Mutating a minibinder against a bacterial sensory transduction regulator

Our target was a sensory transduction regulator from Acetobacteraceae: MSEQITVASEHTLQNPLDLLEGVLSNLNWLFERRSDDEVAAEAPGQWSHYGLFFSWSSELNALYFSCSPDFKAPSNKLNQIYELVCRINERLWMGYFSLENHDNTLLFRHTLLLHGLHTFSVKNAEEMINLALKAWEEYFPAFQFVIWGGKTPLQALESCMFDCQGEA

The starting binder was: SKKKIIYELLRLVMRAKDEMMRSDDMDEILVRLIDRIVEIVKSLGGEVAREILPLFLKIAINIYKFVKENK

Structure prediction before any mutation:
Amino acid sequence: MSEQITVASEHTLQNPLDLLEGVLSNLNWLFERRSDDEVAAEAPGQWSHYGLFFSWSSELNALYFSCSPDFKAPSNKLNQIYELVCRINERLWMGYFSLENHDNTLLFRHTLLLHGLHTFSVKNAEEMINLALKAWEEYFPAFQFVIWGGKTPLQALESCMFDCQGEA
Amino acid sequence: SKKKIIYELLRLVMRAKDEMMRSDDMDEILVRLIDRIVEIVKSLGGEVAREILPLFLKIAINIYKFVKENK
Repeated sequence: MSEQITVASEHTLQNPLDLLEGVLSNLNWLFERRSDDEVAAEAPGQWSHYGLFFSWSSELNALYFSCSPDFKAPSNKLNQIYELVCRINERLWMGYFSLENHDNTLLFRHTLLLHGLHTFSVKNAEEMINLALKAWEEYFPAFQFVIWGGKTPLQALESCMFDCQGEA
Repeated sequence: SKKKIIYELLRLVMRAKDEMMRSDDMDEILVRLIDRIVEIVKSLGGEVAREILPLFLKIAINIYKFVKENK
């Protein structure tokens, strides 16, 4: 309360996870504050429920976010999935898909740099979550076409998205 | 539209996968899934049906095999 007039440096960043919990609560999504720096949540979607994970680093002033339908790529498809991931990521302005080395879990990931200011709002949190959900809703079919459908990465993308003209 | 039907079929297949993971009667689930795929595809024009049906039958069978080997 007393530091409103600390002119030399007002570099106190509030933990963005506190605001994020409010957003998740307003959505009526299940979530768990695992620690001061970690929140896990579950979001609905047309393909799956999605696990959300948020991690705050006060050292880096960075908010890490990942989103996954708990979906593992089969070992015999890894090379094709690597190619598909690369091709999809070329289309993304923000965030990216990645395949975890250890267990082949497919994740959408994004890290937001926050610089000790109140730049993180409810709208920012909603947009960040939406970024991942929209990416999964758009590209989930392509992953299934490669994994189960016998399509190459390019064929899968052509089957799913290339004829789309932003239908309203 | 073609995209709408593809997405409907994919939702159906993903739901069936979850059901197969939880059930001992995977064969019956597969038969029901195939019947539903055919029923939905029959509502399409012939050219679109010829593209979509083989794809989703392959997906259904591959998912069944995967679940059976990993259950």

The structures were computed rather than measured, so take every effect on binding as a prediction.

1. The first step combined binder mutations K3V, Y7D, L10A and F66Y. On helix 1, K3 grazed the target's C160 and C164, Y7 and L10 shared W47 and P141, and L10 also reached Q144; on helix 3, F66 met target W148. In the modelling, the set appeared to compromise binding severely. No reliable pose emerged, plausibly because two large hydrophobic side chains had been lost.

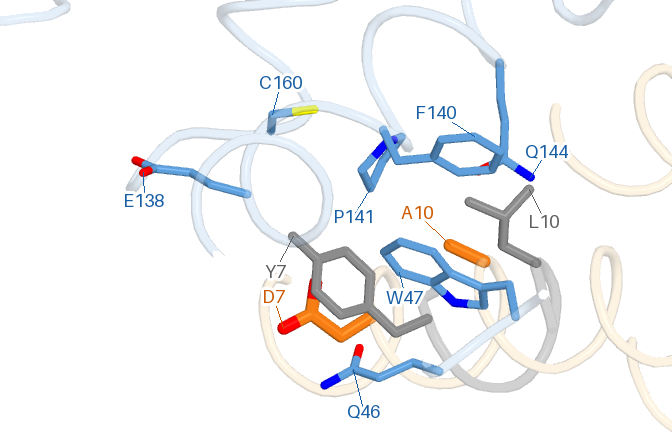
L10A and Y7D near target W47, P141 and Q144, with old side chains gray, new ones orange and target residues blue. Here and below, any dashes link polar atoms that lie close in one sampled model; a bond that most other predictions lack is treated as absent in the text.

2. Next came Y7V, I63Q and F66I. Y7 had lain against target W47 and P141, and I63 and F66 against W148. As far as predicted binding went, the trio was highly detrimental. The binder could not be placed with confidence; losing two aromatic rings may have contributed.

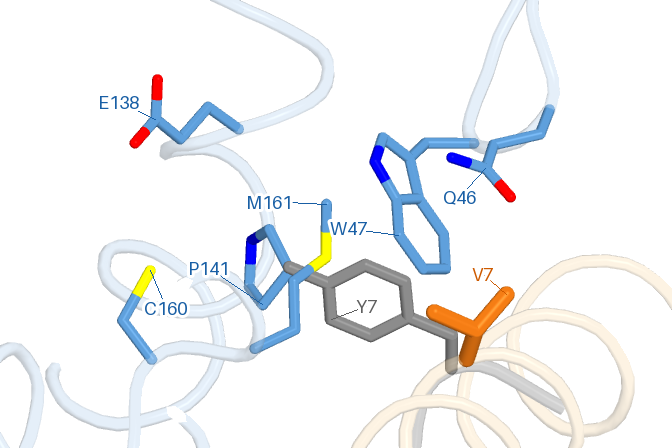
Y7V beside target W47 and P141.

3. This step made R11L, M14S, F56L and I59P. R11 had hydrogen-bonded to target Q46 and touched W47, M14 met F140 and Q144, F56 met F145, and I59 spanned F145, W148 and G149. Relative to the running best, modelled binding deteriorated sharply. The pose was uncertain, and a helix-breaking proline within the interface was one suspect.

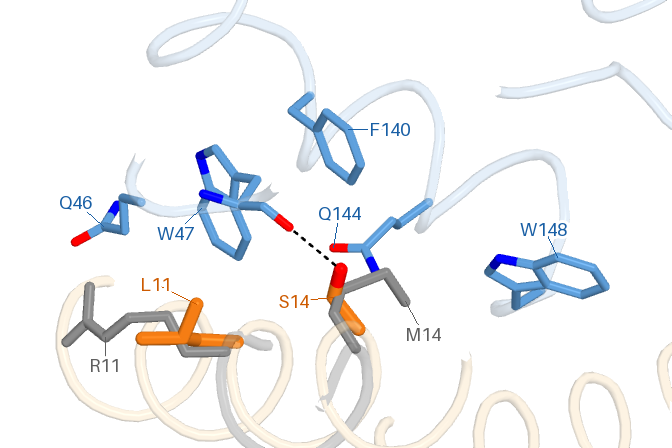
M14S and R11L with target Q46, W47, F140 and Q144.

4. Y7Q alone replaced the ring resting on target W47 and P141. As a result, some predicted affinity was lost. Glutamine kept W47 but gave up P141, suggesting that the broad ring covered this patch better.

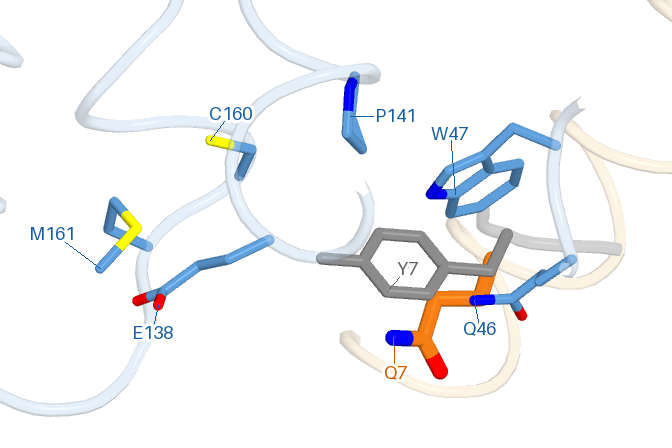
Y7Q next to target W47 and P141.

5. F66M changed a neighbour of target W148. In the modelling, it appeared neutral, and it was not kept. Methionine still touched W148, while binder K3 picked up target D163. A flexible hydrophobic chain could apparently stand in for the ring.

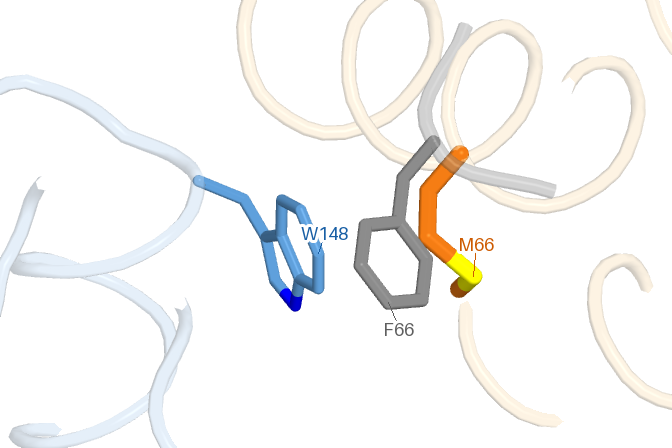
F66M against target W148.

6. Then came I6N, K17Y, I59W and N62I. I6 had touched target F145, K17 brushed W148, I59 covered F145, W148 and G149, and N62 hydrogen-bonded to W148's backbone. For predicted binding, the combination was very detrimental. No dependable pose remained. Tryptophan may have crowded the site, and isoleucine's side chain could not supply that hydrogen bond.

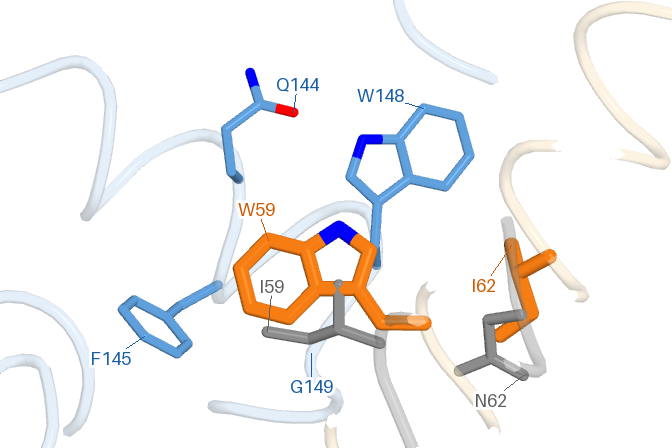
I59W and N62I near target F145, W148 and G149.

7. L55I altered a helix 3 leucine lying against target F145, G149 and K151. Relative to the running best, computed binding deteriorated. Isoleucine retained F145 and K151 but lost G149, perhaps because branching nearer the backbone fitted less well.

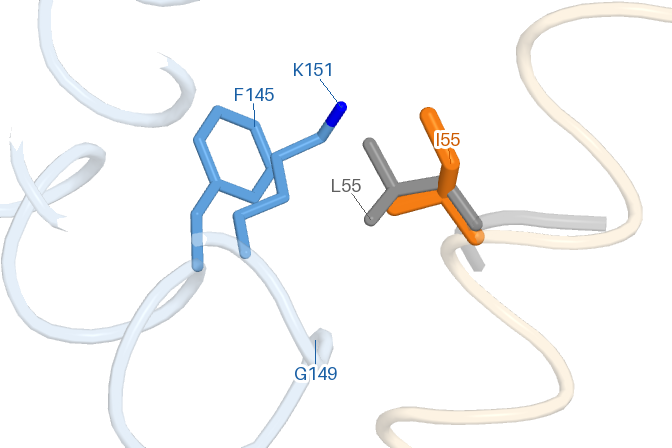
L55I among target F145, G149 and K151.

8. M14Q, L55W, I59E and N62V came together. M14 had met target F140 and Q144, while the other three lined the stretch from F145 to K151. As a result of these mutations, much predicted affinity was lost. The binder's placement was unresolved; putting a charge against the target's aromatic rings was one possible cost.

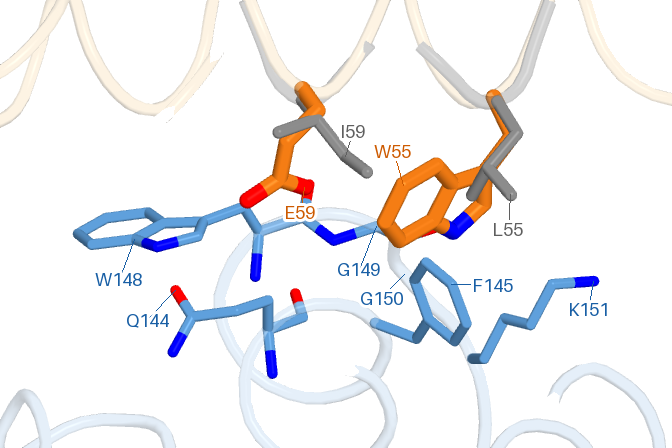
L55W and I59E, laid onto the earlier design's pose, near target F145, W148 and K151.

9. This step tried K3D, L10M, I59Y and I63S. K3 had skimmed target C160 and C164, L10 met W47, P141 and Q144, and both isoleucines touched W148. The modelled changes appeared to compromise binding badly. Without a trustworthy pose, disturbed hydrophobic packing was only a guess.

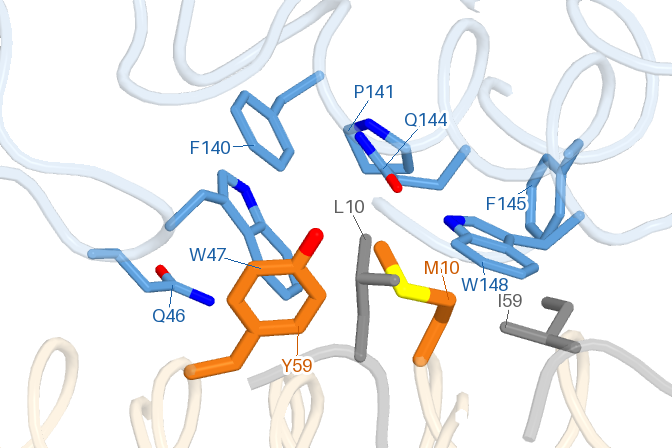
L10M and I59Y with target W47, P141, F145 and W148.

10. K2D reversed a charge at the start of helix 1, where lysine had no lasting target contact. As far as predicted binding went, it was beneficial, and this became the running best. Aspartate made no lasting contact either, so contacts did not explain the gain. A negative charge may have stabilized the helix's amino end.

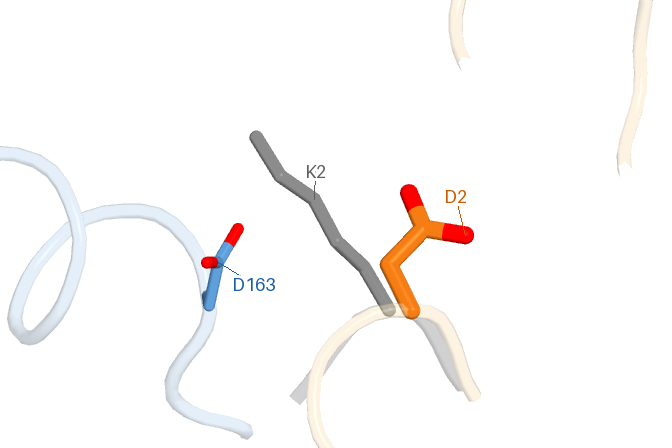
K2D shown with target D163.

11. Next were K17R, R36E and K58L. K17 had brushed target W148, R36 on helix 2 had no regular target partner, and K58 touched G149. Relative to the running best, predicted binding improved, and all three were kept. R17 hydrogen-bonded to the backbone of target D70, while L58 held on to G149. Arginine's reach may have helped, though it was not tested alone.

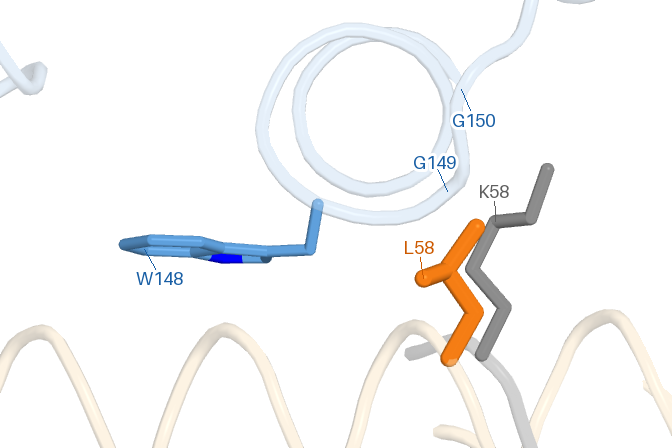
K58L beside target W148, G149 and G150.

12. Y7R, F56N, N62F and F66M followed. Y7 had covered target W47 and P141, F56 grazed F145, N62 bonded to W148's backbone, and F66 now met P74 and W148. With these mutations, a great deal of computed affinity was lost. No convincing pose was found. Since F66M had earlier been neutral, suspicion fell more on the other three.

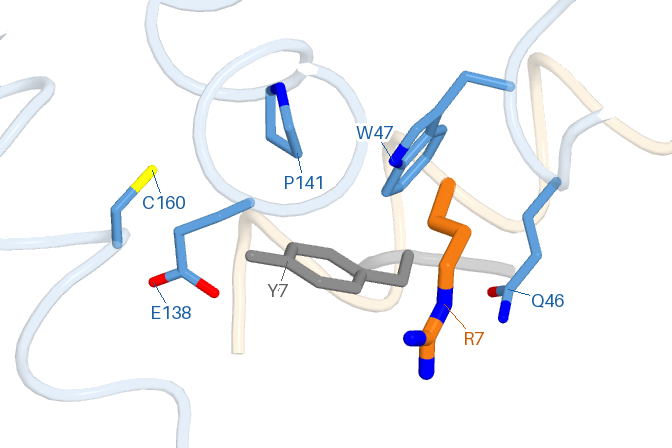
Y7R near target W47, E138 and P141.

13. This step made S1A, R17Q, I63V and F66V. S1 had no persistent target contact, R17 bonded to target D70, I63 touched W148, and F66 touched P74 and W148. In the modelling, the set appeared to weaken binding greatly. Both valines still reached W148, but the D70 bond and P74 contact disappeared, so shorter side chains were a likely cause.

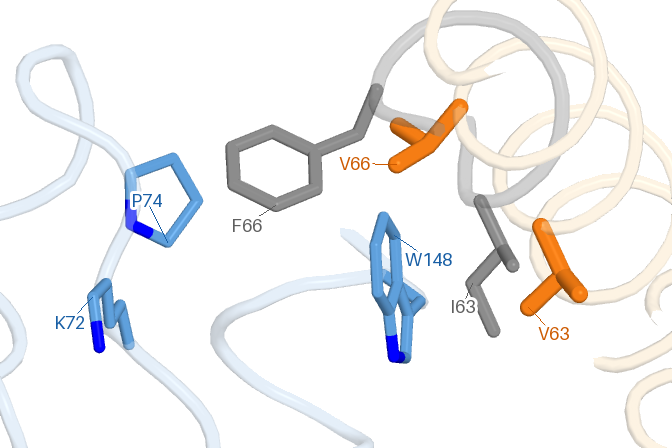
F66V and I63V with target K72, P74 and W148.

14. Then came I6M, V31E, K65L and F66Y. I6 had rested on target F145 and F66 on P74 and W148; V31 and K65 had no stable target partners. For predicted binding, the group was beneficial, and it joined the running best. M6 kept F145, Y66 kept only W148, and the other two stayed unengaged, so these contacts left the gain unexplained.

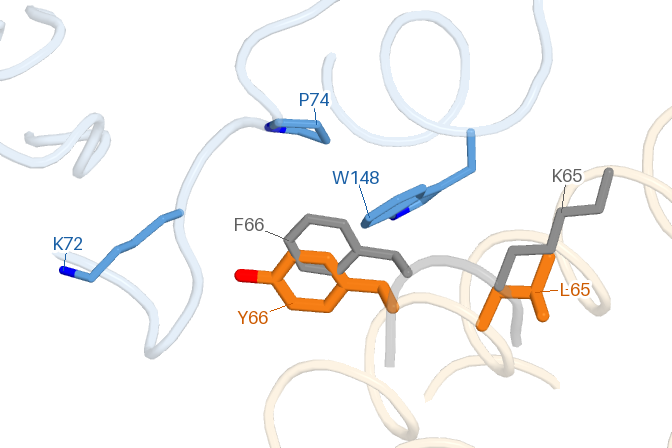
F66Y and K65L near target K72, P74 and W148.

15. M14N replaced a helix 1 methionine that touched target F140. Relative to the running best, modelled binding deteriorated. Asparagine instead met target W47 and hydrogen-bonded to Q144. Binder L10 gained target F145 and R17 formed a salt bridge with target D70, but binder D18 also came close to D70. That repulsion, or losing F140, may have outweighed the gains.

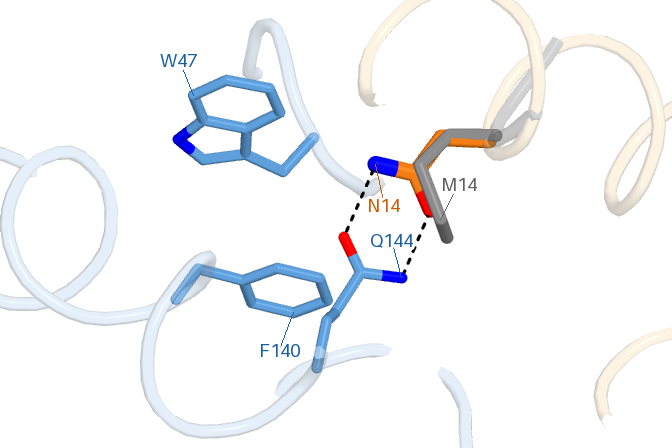
M14N among target W47, F140 and Q144.

16. This step combined M14N with D18R, G45P and V48K. Of the old residues, only M14 had consistently touched the target, at F140. As a result of the four mutations, predicted affinity was gained, and all were kept. N14 again met target W47 and Q144, R18 hydrogen-bonded to H49 and lay against D70, K48 brushed F162, and P45 stayed unengaged in its loop. The pose shifted: R17 gained target W47's backbone and the D70 salt bridge, L10 traded Q144 for F145, Y7 lost P141, and K3 lost a bond to C160. Removing the repulsion at D70 was a plausible reason for the gain, though D18R was never isolated.

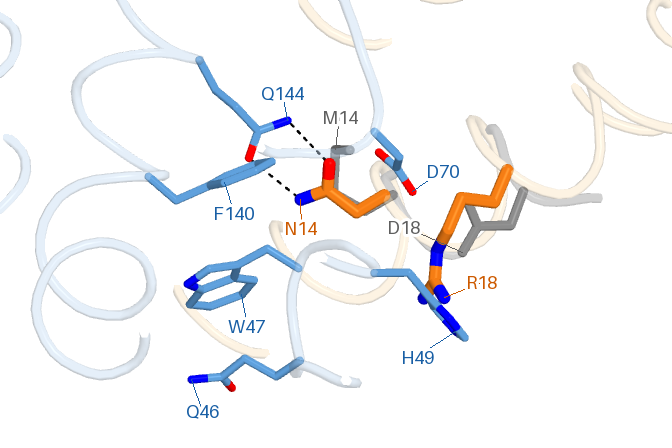
M14N and D18R with target W47, H49, D70 and Q144.

That design was the overall best, predicted to bind far better than the start. It carried K2D, I6M, M14N, K17R, D18R, V31E, R36E, G45P, V48K, K58L, K65L and F66Y: SDKKIMYELLRLVNRARREMMRSDDMDEILERLIDEIVEIVKSLPGEKAREILPLFLLIAINIYLYVKENK

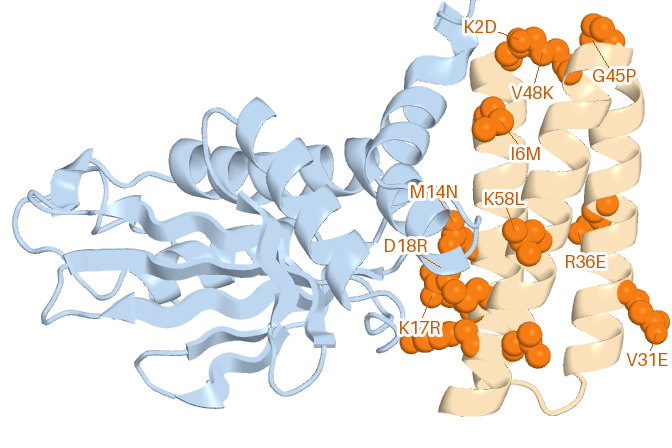
The whole final complex, with the target pale blue, the binder pale orange and side chains that differ from the start as orange spheres.

So what did this target want? The predictions favored hydrophobic cover for its W47, F145 and W148. On binder helix 1, that meant an aromatic residue at position 7, leucine at 10 and a nonpolar chain at 6. On helix 3, it meant leucine at 55, isoleucines at 59 and 63, and a large side chain at 66, where tyrosine finally reached target F71, P74, W148 and the backbone of K72.

Around that core, the favored design used polar side chains: binder R11 bonded to target Q46, N62 to W148's backbone, and arginines at 17 and 18 sat beside the target's acidic D70. Asparagine at 14, bonded to target Q144, was favored only in the combination that included R18.

The predictions argued against Y7Q and L55I, each tested alone. Less certainly, they discouraged an acid near target D70, shortening 17, 63 and 66 together, and proline, charge or bulky rings at 59, which were tried only alongside other mutations.